Engineer: The target is a DUF1330 domain-containing protein from Deinococcus.

Target sequence: MPAYIIVNTRVSDPTRIQEYRDLAQQSVHQYGGRYLVRGGPMLMLEGEYHPERLVVLEFDSLERIREWYASEAYQKAKAARDGIAQFDMIAVEGLDVPL

Starting minibinder: SLELIKLFIRNAYFSSEEVKKILKENGVNLTPDEAMYLRGHIENVADEIPVEKVKSEDDLIKFVKLIAKRRGVSEKDIELLVIFTRGYLEKLAQ

A model of the two together, with the target as the first chain:
Amino acid sequence: MPAYIIVNTRVSDPTRIQEYRDLAQQSVHQYGGRYLVRGGPMLMLEGEYHPERLVVLEFDSLERIREWYASEAYQKAKAARDGIAQFDMIAVEGLDVPL
Amino acid sequence: SLELIKLFIRNAYFSSEEVKKILKENGVNLTPDEAMYLRGHIENVADEIPVEKVKSEDDLIKFVKLIAKRRGVSEKDIELLVIFTRGYLEKLAQ
Repeated sequence: MPAYIIVNTRVSDPTRIQEYRDLAQQSVHQYGGRYLVRGGPMLMLEGEYHPERLVVLEFDSLERIREWYASEAYQKAKAARDGIAQFDMIAVEGLDVPL
Repeated sequence: SLELIKLFIRNAYFSSEEVKKILKENGVNLTPDEAMYLRGHIENVADEIPVEKVKSEDDLIKFVKLIAKRRGVSEKDIELLVIFTRGYLEKLAQ
């Protein structure tokens, strides 16, 4: 089952985020993930959910996401954003075949 | 300076509040939703700028317009991207 990460990111110091960006992208690719959405324009259609900037990642499974998140590669990236960004991150299982 | 231009290109993680503020300081009032929409275009455009080819603010503005047009950004929103880019660099130079 494909699985997705949906991240709302708030960067408090954009002058210092490049290291996170580079390390995170590297770790995602190392674990077979791919970026589907990366900070693109958003239309607020309805409701109270008001994310600042969305990233959507696709991985082969929830288990791959669990392995990636716990990996030394991603944890090094996560450390690089300490104190300069806030992330609301969830992982969710997708459909085998889109409807 | 070239260093400020490189910083703009590499770290285009501007909040929608920053976008709104800089545009307001330059005579353009956006709603929060409009600022959020424009913010996403700023990031997408900045990601495609060939940093090694940008040697001045004028070069930066030319690439912003070229890339935004190629991506199908409206002429109105291209104008806003240019205003934001100039306003942001002016603020950093202070």

Analyst: Every structure and binding outcome here is a computer prediction, not a measurement.

Engineer: The first variant puts lysine in place of the binder's Tyr13, alanine for Arg39 and tyrosine for Asn44. Tyr13 lies against target Val11, Pro14, Ile17, Arg21 and Arg53; Arg39 meets target Gly39 and Arg53; Asn44 grazes target residues 38–41. Does it bind more tightly?

Analyst: No, predicted binding is far weaker. Tyr44 hydrogen-bonds to the target's Arg38 backbone, but Ala39 loses contact and Lys13 keeps only Arg21. A positive lysine probably suits that arginine-rich patch poorly. The starting design remains the baseline.

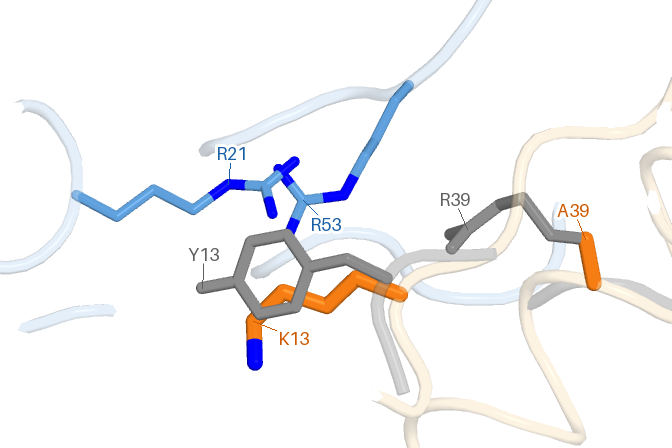
Lys13 and Ala39 with target Arg21 and Arg53, the old binder overlaid on the new pose; old side chains are gray, new ones orange and target residues blue. Only one of the repeated predictions is pictured each time, with dashes for its possible hydrogen bonds; a bond that most other predictions lack is treated as absent in the text.

Engineer: Does lysine in place of the binder's Arg70, which has no steady contact in helix 4, compromise recognition?

Analyst: No, predicted recognition is unaffected. Lys70 also stays clear of the target.

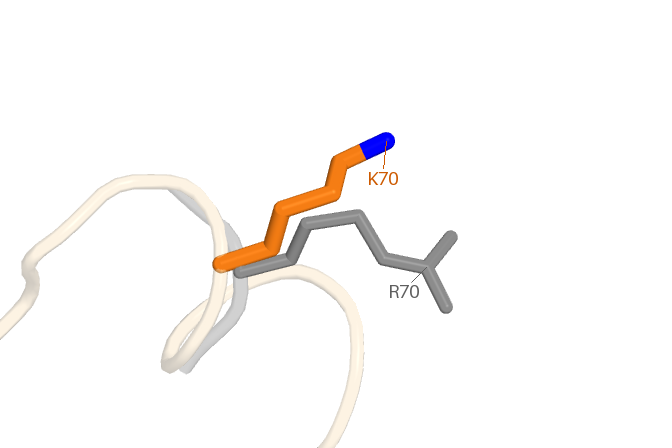
Lysine replacing Arg70, with no target residue nearby.

Engineer: Take serine in place of Asn11, and glutamine for both Phe14 and Asn44. Asn11 contacts target Pro14, Thr15 and Gln18; Phe14 brushes target Glu52; Asn44 skims residues 38–41. Is this a better binder?

Analyst: Yes, it's predicted to be better, and becomes the baseline. Ser11 keeps Pro14 and Thr15, while Gln14 makes only glancing contact. Gln44 hydrogen-bonds to the target backbone at Arg38 and Gly39. Its longer reach may help, though no substitution is isolated.

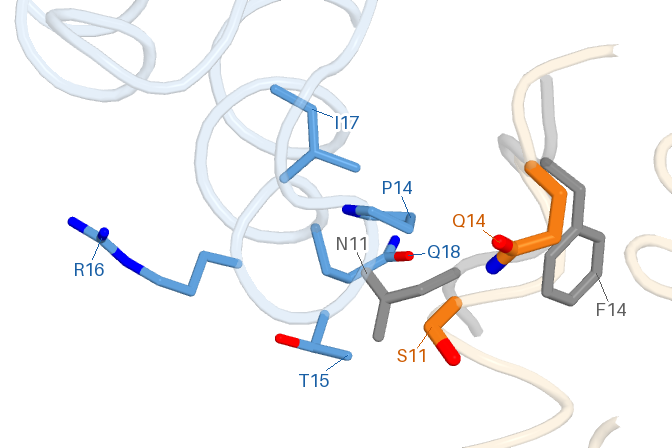
Ser11 and Gln14 beside target residues Pro14 through Gln18.

Engineer: Binder Tyr13, in a loop, now touches target Ile17 and hydrogen-bonds to Arg21. True or false: glutamate in its place binds less tightly.

Analyst: False; modelled binding is tighter, making this the baseline. Glu13 forms salt bridges with target Arg21 and Arg53 and lies against Val11 and Ile17. Pairing a negative charge with both arginines is the likely gain.

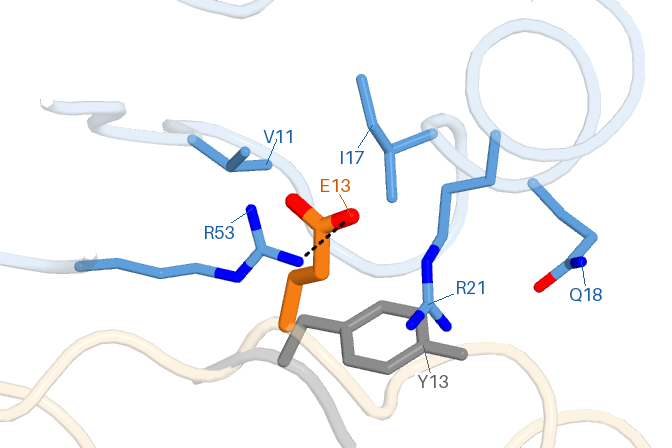
Glutamate replacing Tyr13 among target Val11, Ile17, Gln18, Arg21 and Arg53.

Engineer: Next are proline in place of Ser15, arginine for Lys65 and isoleucine for Leu81. Only Ser15 reaches the target, brushing Glu52. Do they undermine the baseline?

Analyst: No, the variant keeps pace in the predictions, so the baseline stays. Pro15 rests on target Pro14, apparently adding little; the others make no steady contact.

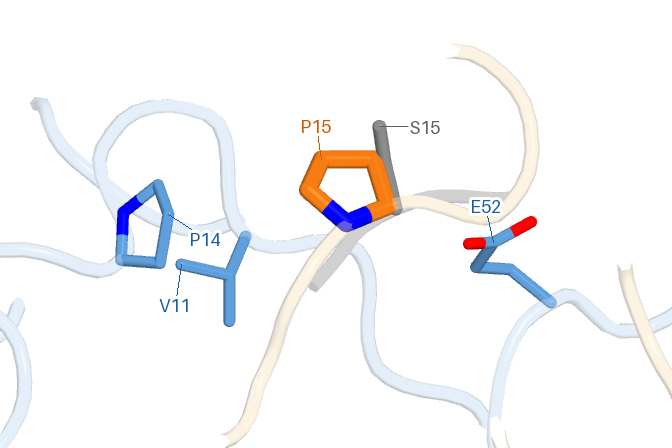
Proline replacing Ser15 near target Val11, Pro14 and Glu52.

Engineer: Consider valine in place of Glu13, isoleucine for Tyr37 and phenylalanine for the binder's Gly40. Glu13 bridges the arginines; in helix 3, Tyr37 covers target Pro41 and Leu43, and Gly40 skims target residues 39–41. Is binding tighter?

Analyst: No, it's predicted to be far weaker. Val13 cannot form salt bridges, Ile37 loses Leu43, and binder Asp33 and His41 lose their contacts. Phe40 presses on the target loop, perhaps wedging the helix away.

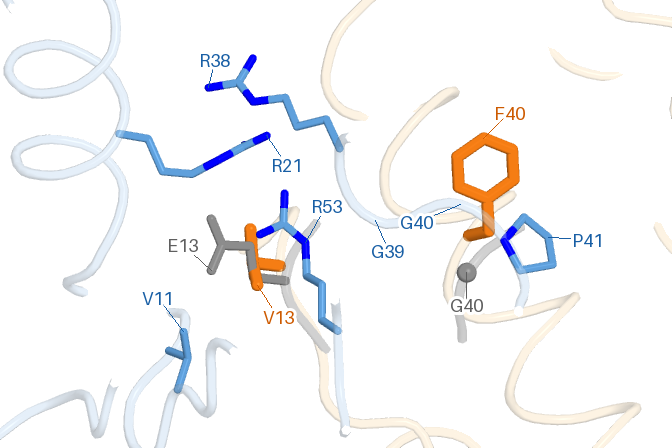
Val13 and Phe40 with target Val11, Arg21, Arg53 and residues 38–41.

Engineer: What about glycine in place of Glu13, threonine for Ser16 and arginine for Asp47? Glu13 pairs with target Arg21 and Arg53, Ser16 hydrogen-bonds to Glu52, and Asp47 pairs with Arg21 and Arg38. Is recognition compromised?

Analyst: Yes, predicted recognition suffers. Thr16 keeps a backbone hydrogen bond to Glu52, but Gly13 loses contact and Arg47 sits near three target arginines, probably trading attraction for repulsion.

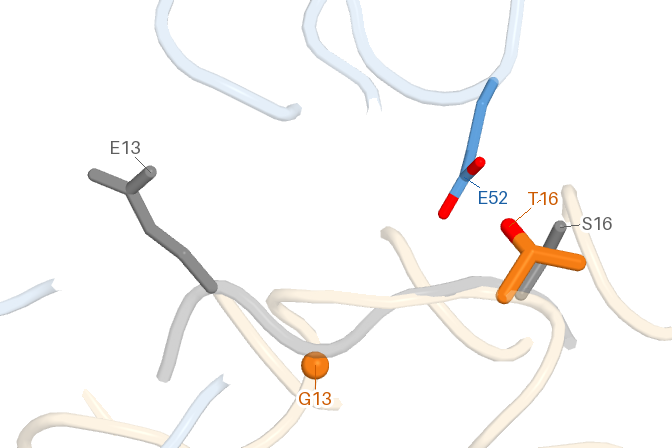
Gly13 and Thr16 with target Glu52, the old binder overlaid on the new pose.

Engineer: Now isoleucine in place of Leu7, which touches target Thr15, with phenylalanine and glutamate for the arginine partners Glu13 and Asp47, respectively. Is that a better binder?

Analyst: No, it's computed to be poorer. Ile7 keeps Thr15, and Phe13 touches the same residues without salt bridges. Glu47 pairs only with Arg21. Packing seemingly cannot replace the lost charge pairs.

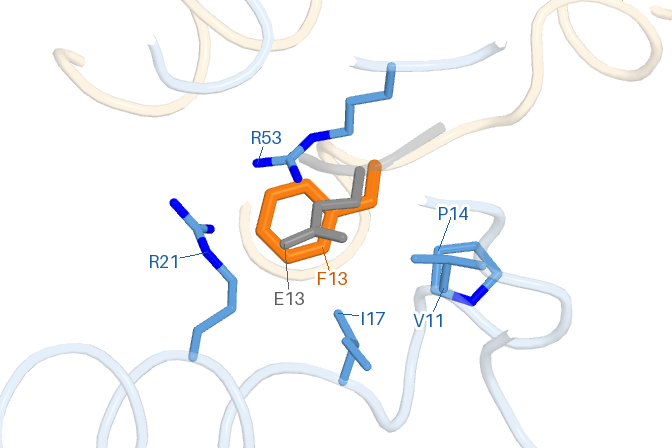
Phenylalanine replacing Glu13 among target Val11, Pro14, Ile17, Arg21 and Arg53.

Engineer: Asparagine goes in place of Ser11, which touches target Pro14 and Thr15; glutamine and phenylalanine replace the salt-bridging Glu13 and Asp47. True or false: binding is less tight.

Analyst: True, as modelled. Asn11 keeps both contacts, but Gln13 meets the arginines without a charge and Phe47 only grazes Arg21 and Arg38. Again, missing salt bridges are the likely cost.

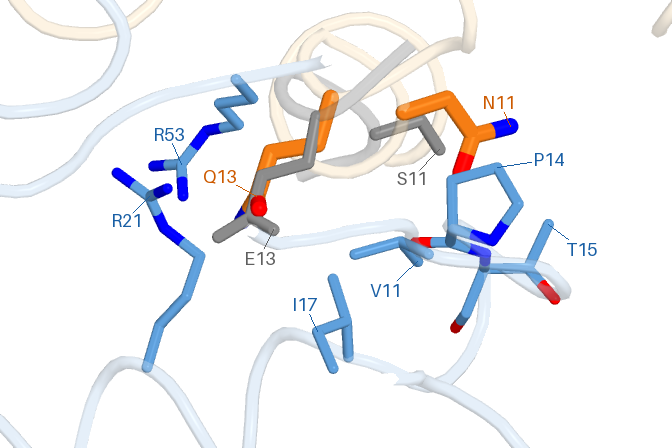
Gln13 and Asn11 near target Pro14, Thr15, Arg21 and Arg53.

Engineer: Does proline alone in place of Ser15, which brushes target Glu52, undermine the baseline?

Analyst: No, predicted binding holds level. Its contact with target Pro14 seems merely tolerated.

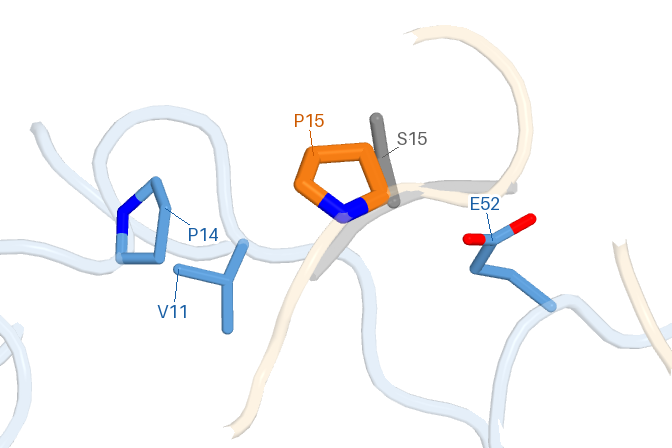
Pro15 alongside target Val11, Pro14 and Glu52.

Engineer: Suppose aspartate goes in place of the arginine-bridging Glu13, glutamine for Gly40 and methionine for His41. The latter two binder residues border target Pro41. Does that bind more tightly?

Analyst: No, predicted binding is far weaker, with no reliable pose from which to read contacts. Aspartate may be too short, or Gln40 too bulky.

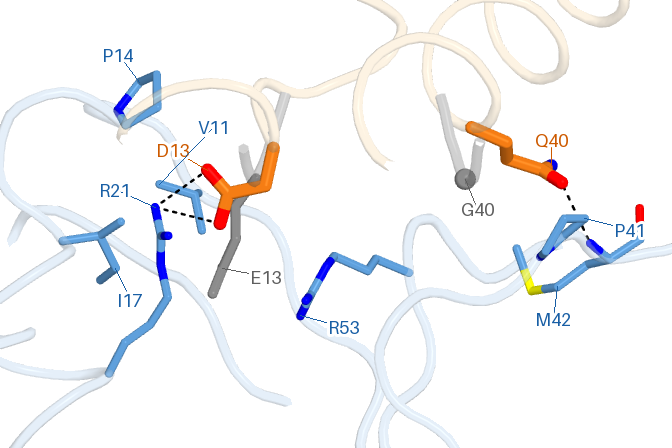
Asp13 and Gln40 with target residues including Arg21, Pro41 and Arg53.

Engineer: Another variant has arginine in place of Lys6, proline for Ser15 and lysine for Pro32. Only Ser15 grazes the target, at Glu52. Is recognition compromised?

Analyst: No, computed recognition is about the same. Pro15 again meets target Pro14, and the others stay clear. Binder Met36 and Arg39 each lose a contact, while Met36 gains Glu52, to little apparent effect.

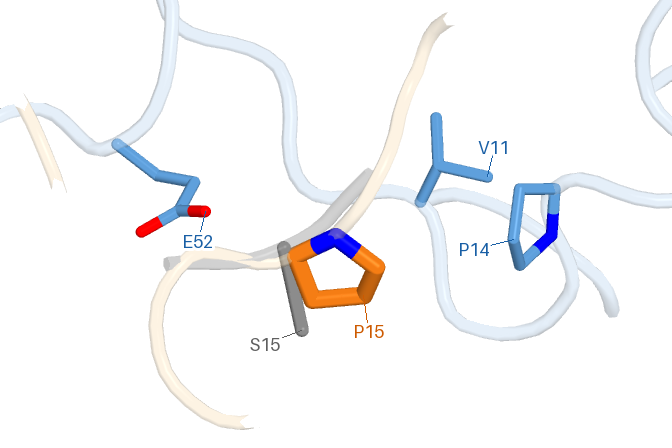
The Pro15 substitution with target Val11, Pro14 and Glu52.

Engineer: Does glutamate in place of the binder's Lys55, a loop residue without steady contact, make a better binder?

Analyst: No, they're predicted to be on par, presumably because Glu55 also misses the target.

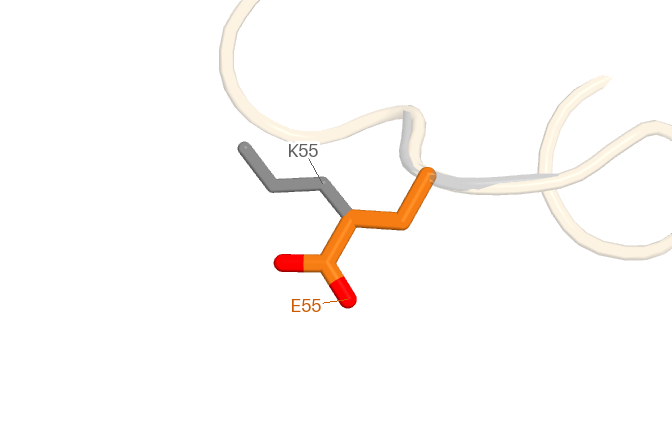
Glutamate replacing Lys55, with no target residue nearby.

Engineer: Valine goes in place of both Tyr37 and Gly40, which flank target Pro41, and glutamine replaces Glu43, a partner of target Arg21 and Arg53. True or false: this binds less tightly.

Analyst: True, far less in the prediction, and no dependable pose emerges. Losing a ring, crowding the target loop and removing a charge could each contribute.

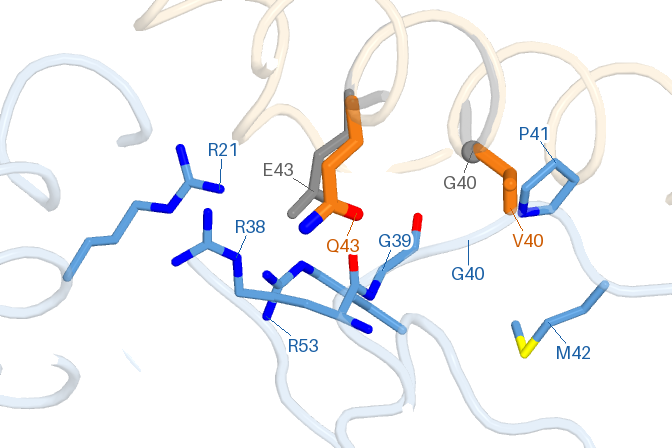
Gln43 and Val40 overlaid on the earlier pose, with target Arg21, Arg53 and residues 38–42.

Engineer: Does arginine alone in place of Lys6, which lacks steady contact in helix 1, undermine the baseline?

Analyst: No, modelled binding keeps pace. Arg6 doesn't engage the target either.

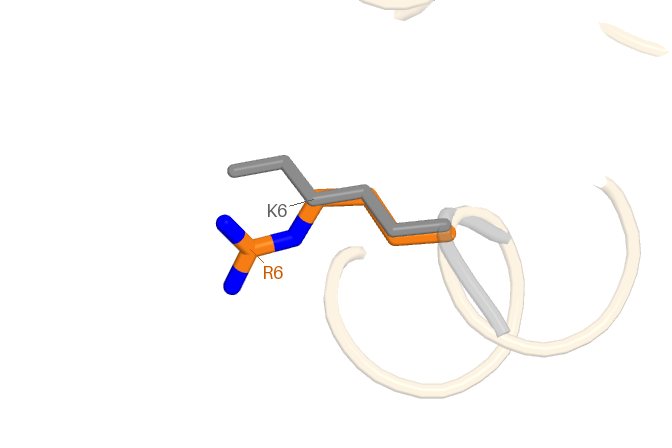
Arginine replacing Lys6, with no target residue nearby.

Engineer: Is binding tighter with glutamate in place of the binder's Lys53, another loop residue off the interface?

Analyst: No, predicted binding is essentially unchanged. Glu53 makes no steady contact, suggesting that added negative charge needs a nearby partner.

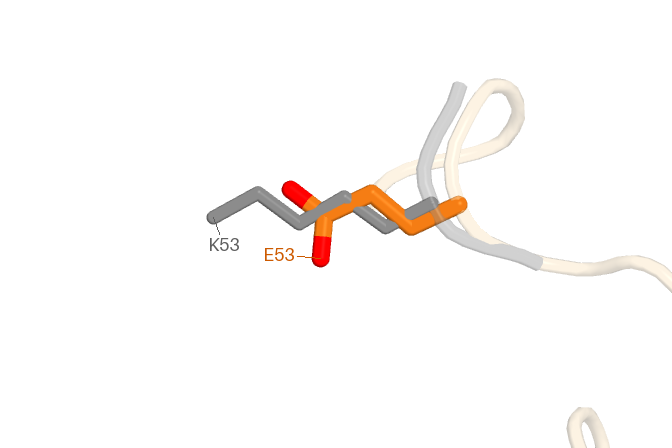
Glutamate replacing binder Lys53, with no target residue nearby.

Engineer: Take methionine in place of the salt-bridging Glu13, glutamate for the binder's noncontacting Lys21, and phenylalanine for Tyr37, on target Pro41 and Leu43. Is recognition compromised?

Analyst: Yes, in the prediction. Phe37 keeps both contacts and Glu21 has none. Met13 loses Val11 and both salt bridges, the likeliest cause.

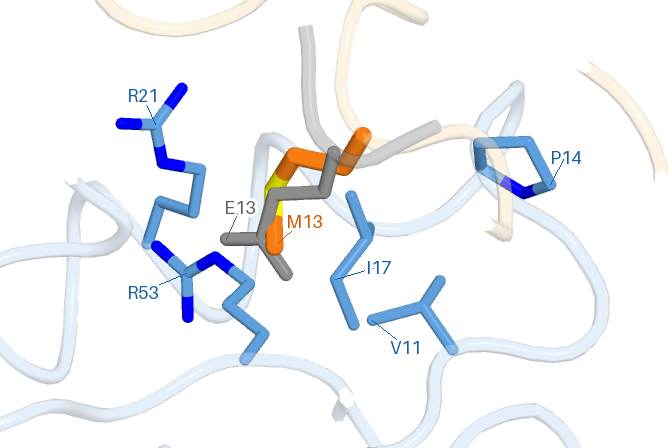
Methionine replacing Glu13 among target Val11, Pro14, Ile17, Arg21 and Arg53.

Engineer: Now proline in place of Ser15, isoleucine for Ser16 and glutamine for Ala46. Ser15 brushes target Glu52, Ser16 hydrogen-bonds to it, and Ala46 has no steady contact. Is this a better binder?

Analyst: Yes, it's predicted to be better, and becomes the baseline. Pro15 meets target Pro14; Ile16 keeps the backbone hydrogen bond and rests against Glu52; Gln46 stays clear. Proline alone changes little, so Ile16's packing may help, though it isn't isolated.

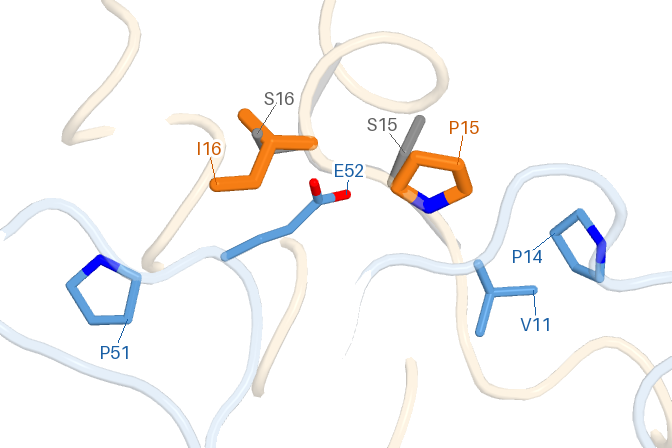
Ile16 and Pro15 near target Val11, Pro14, Pro51 and Glu52.

Engineer: Arginine goes in place of Leu7, and phenylalanine for Tyr37 and Tyr88. Leu7 touches target Thr15, Tyr37 covers Pro41 and Leu43, and Tyr88 grazes Pro14 and Thr15. True or false: binding is less tight.

Analyst: True, predicted binding is weaker. Phe37 keeps its contacts, but Arg7 and Phe88 make no steady ones, perhaps loosening the hold around target Thr15.

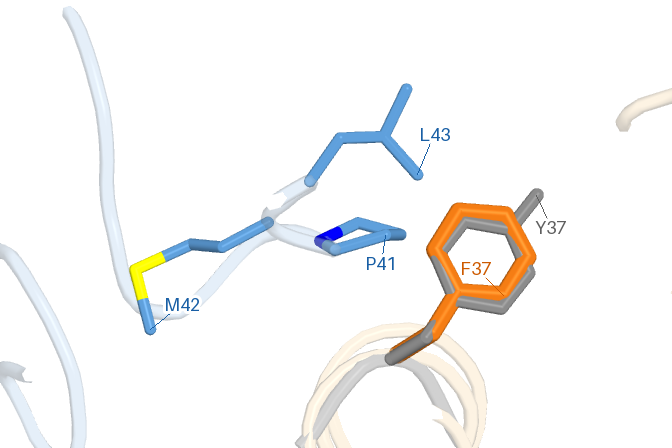
Phenylalanine replacing Tyr37 beside target Pro41, Met42 and Leu43.

Engineer: Which design is best overall?

Analyst: The one carrying Ser11, Glu13, Gln14, Pro15, Ile16, Gln44 and Gln46. It's predicted to bind far better than the start, with a confidently modelled interface.

Final sequence: SLELIKLFIRSAEQPIEEVKKILKENGVNLTPDEAMYLRGHIEQVQDEIPVEKVKSEDDLIKFVKLIAKRRGVSEKDIELLVIFTRGYLEKLAQ

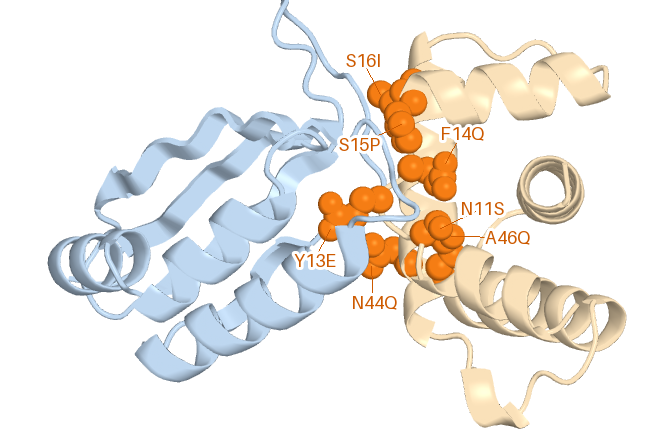
The final complex, target pale blue and binder pale orange, with side chains changed from the start as orange spheres.

Engineer: What does this target want from a binder?

Analyst: The predictions favor acids facing its Arg21, Arg38 and Arg53: binder Glu13, Glu43 and Asp47. Glu13 has the clearest support, as the only substitution that helps on its own.

Along target residues 38–44, they favor Gln44 for backbone hydrogen bonds, tiny Gly40 for close approach, and Met36, Tyr37 and His41 for packing. Elsewhere, Leu7 supplies a nonpolar contact with target Thr15, and Ile16 holds target Glu52 through its backbone and side chain.

Avoid neutralizing or reversing those acids, enlarging binder position 40, or removing the ring at 37, though that evidence comes from combined substitutions. The single substitutions away from the interface barely move predicted binding.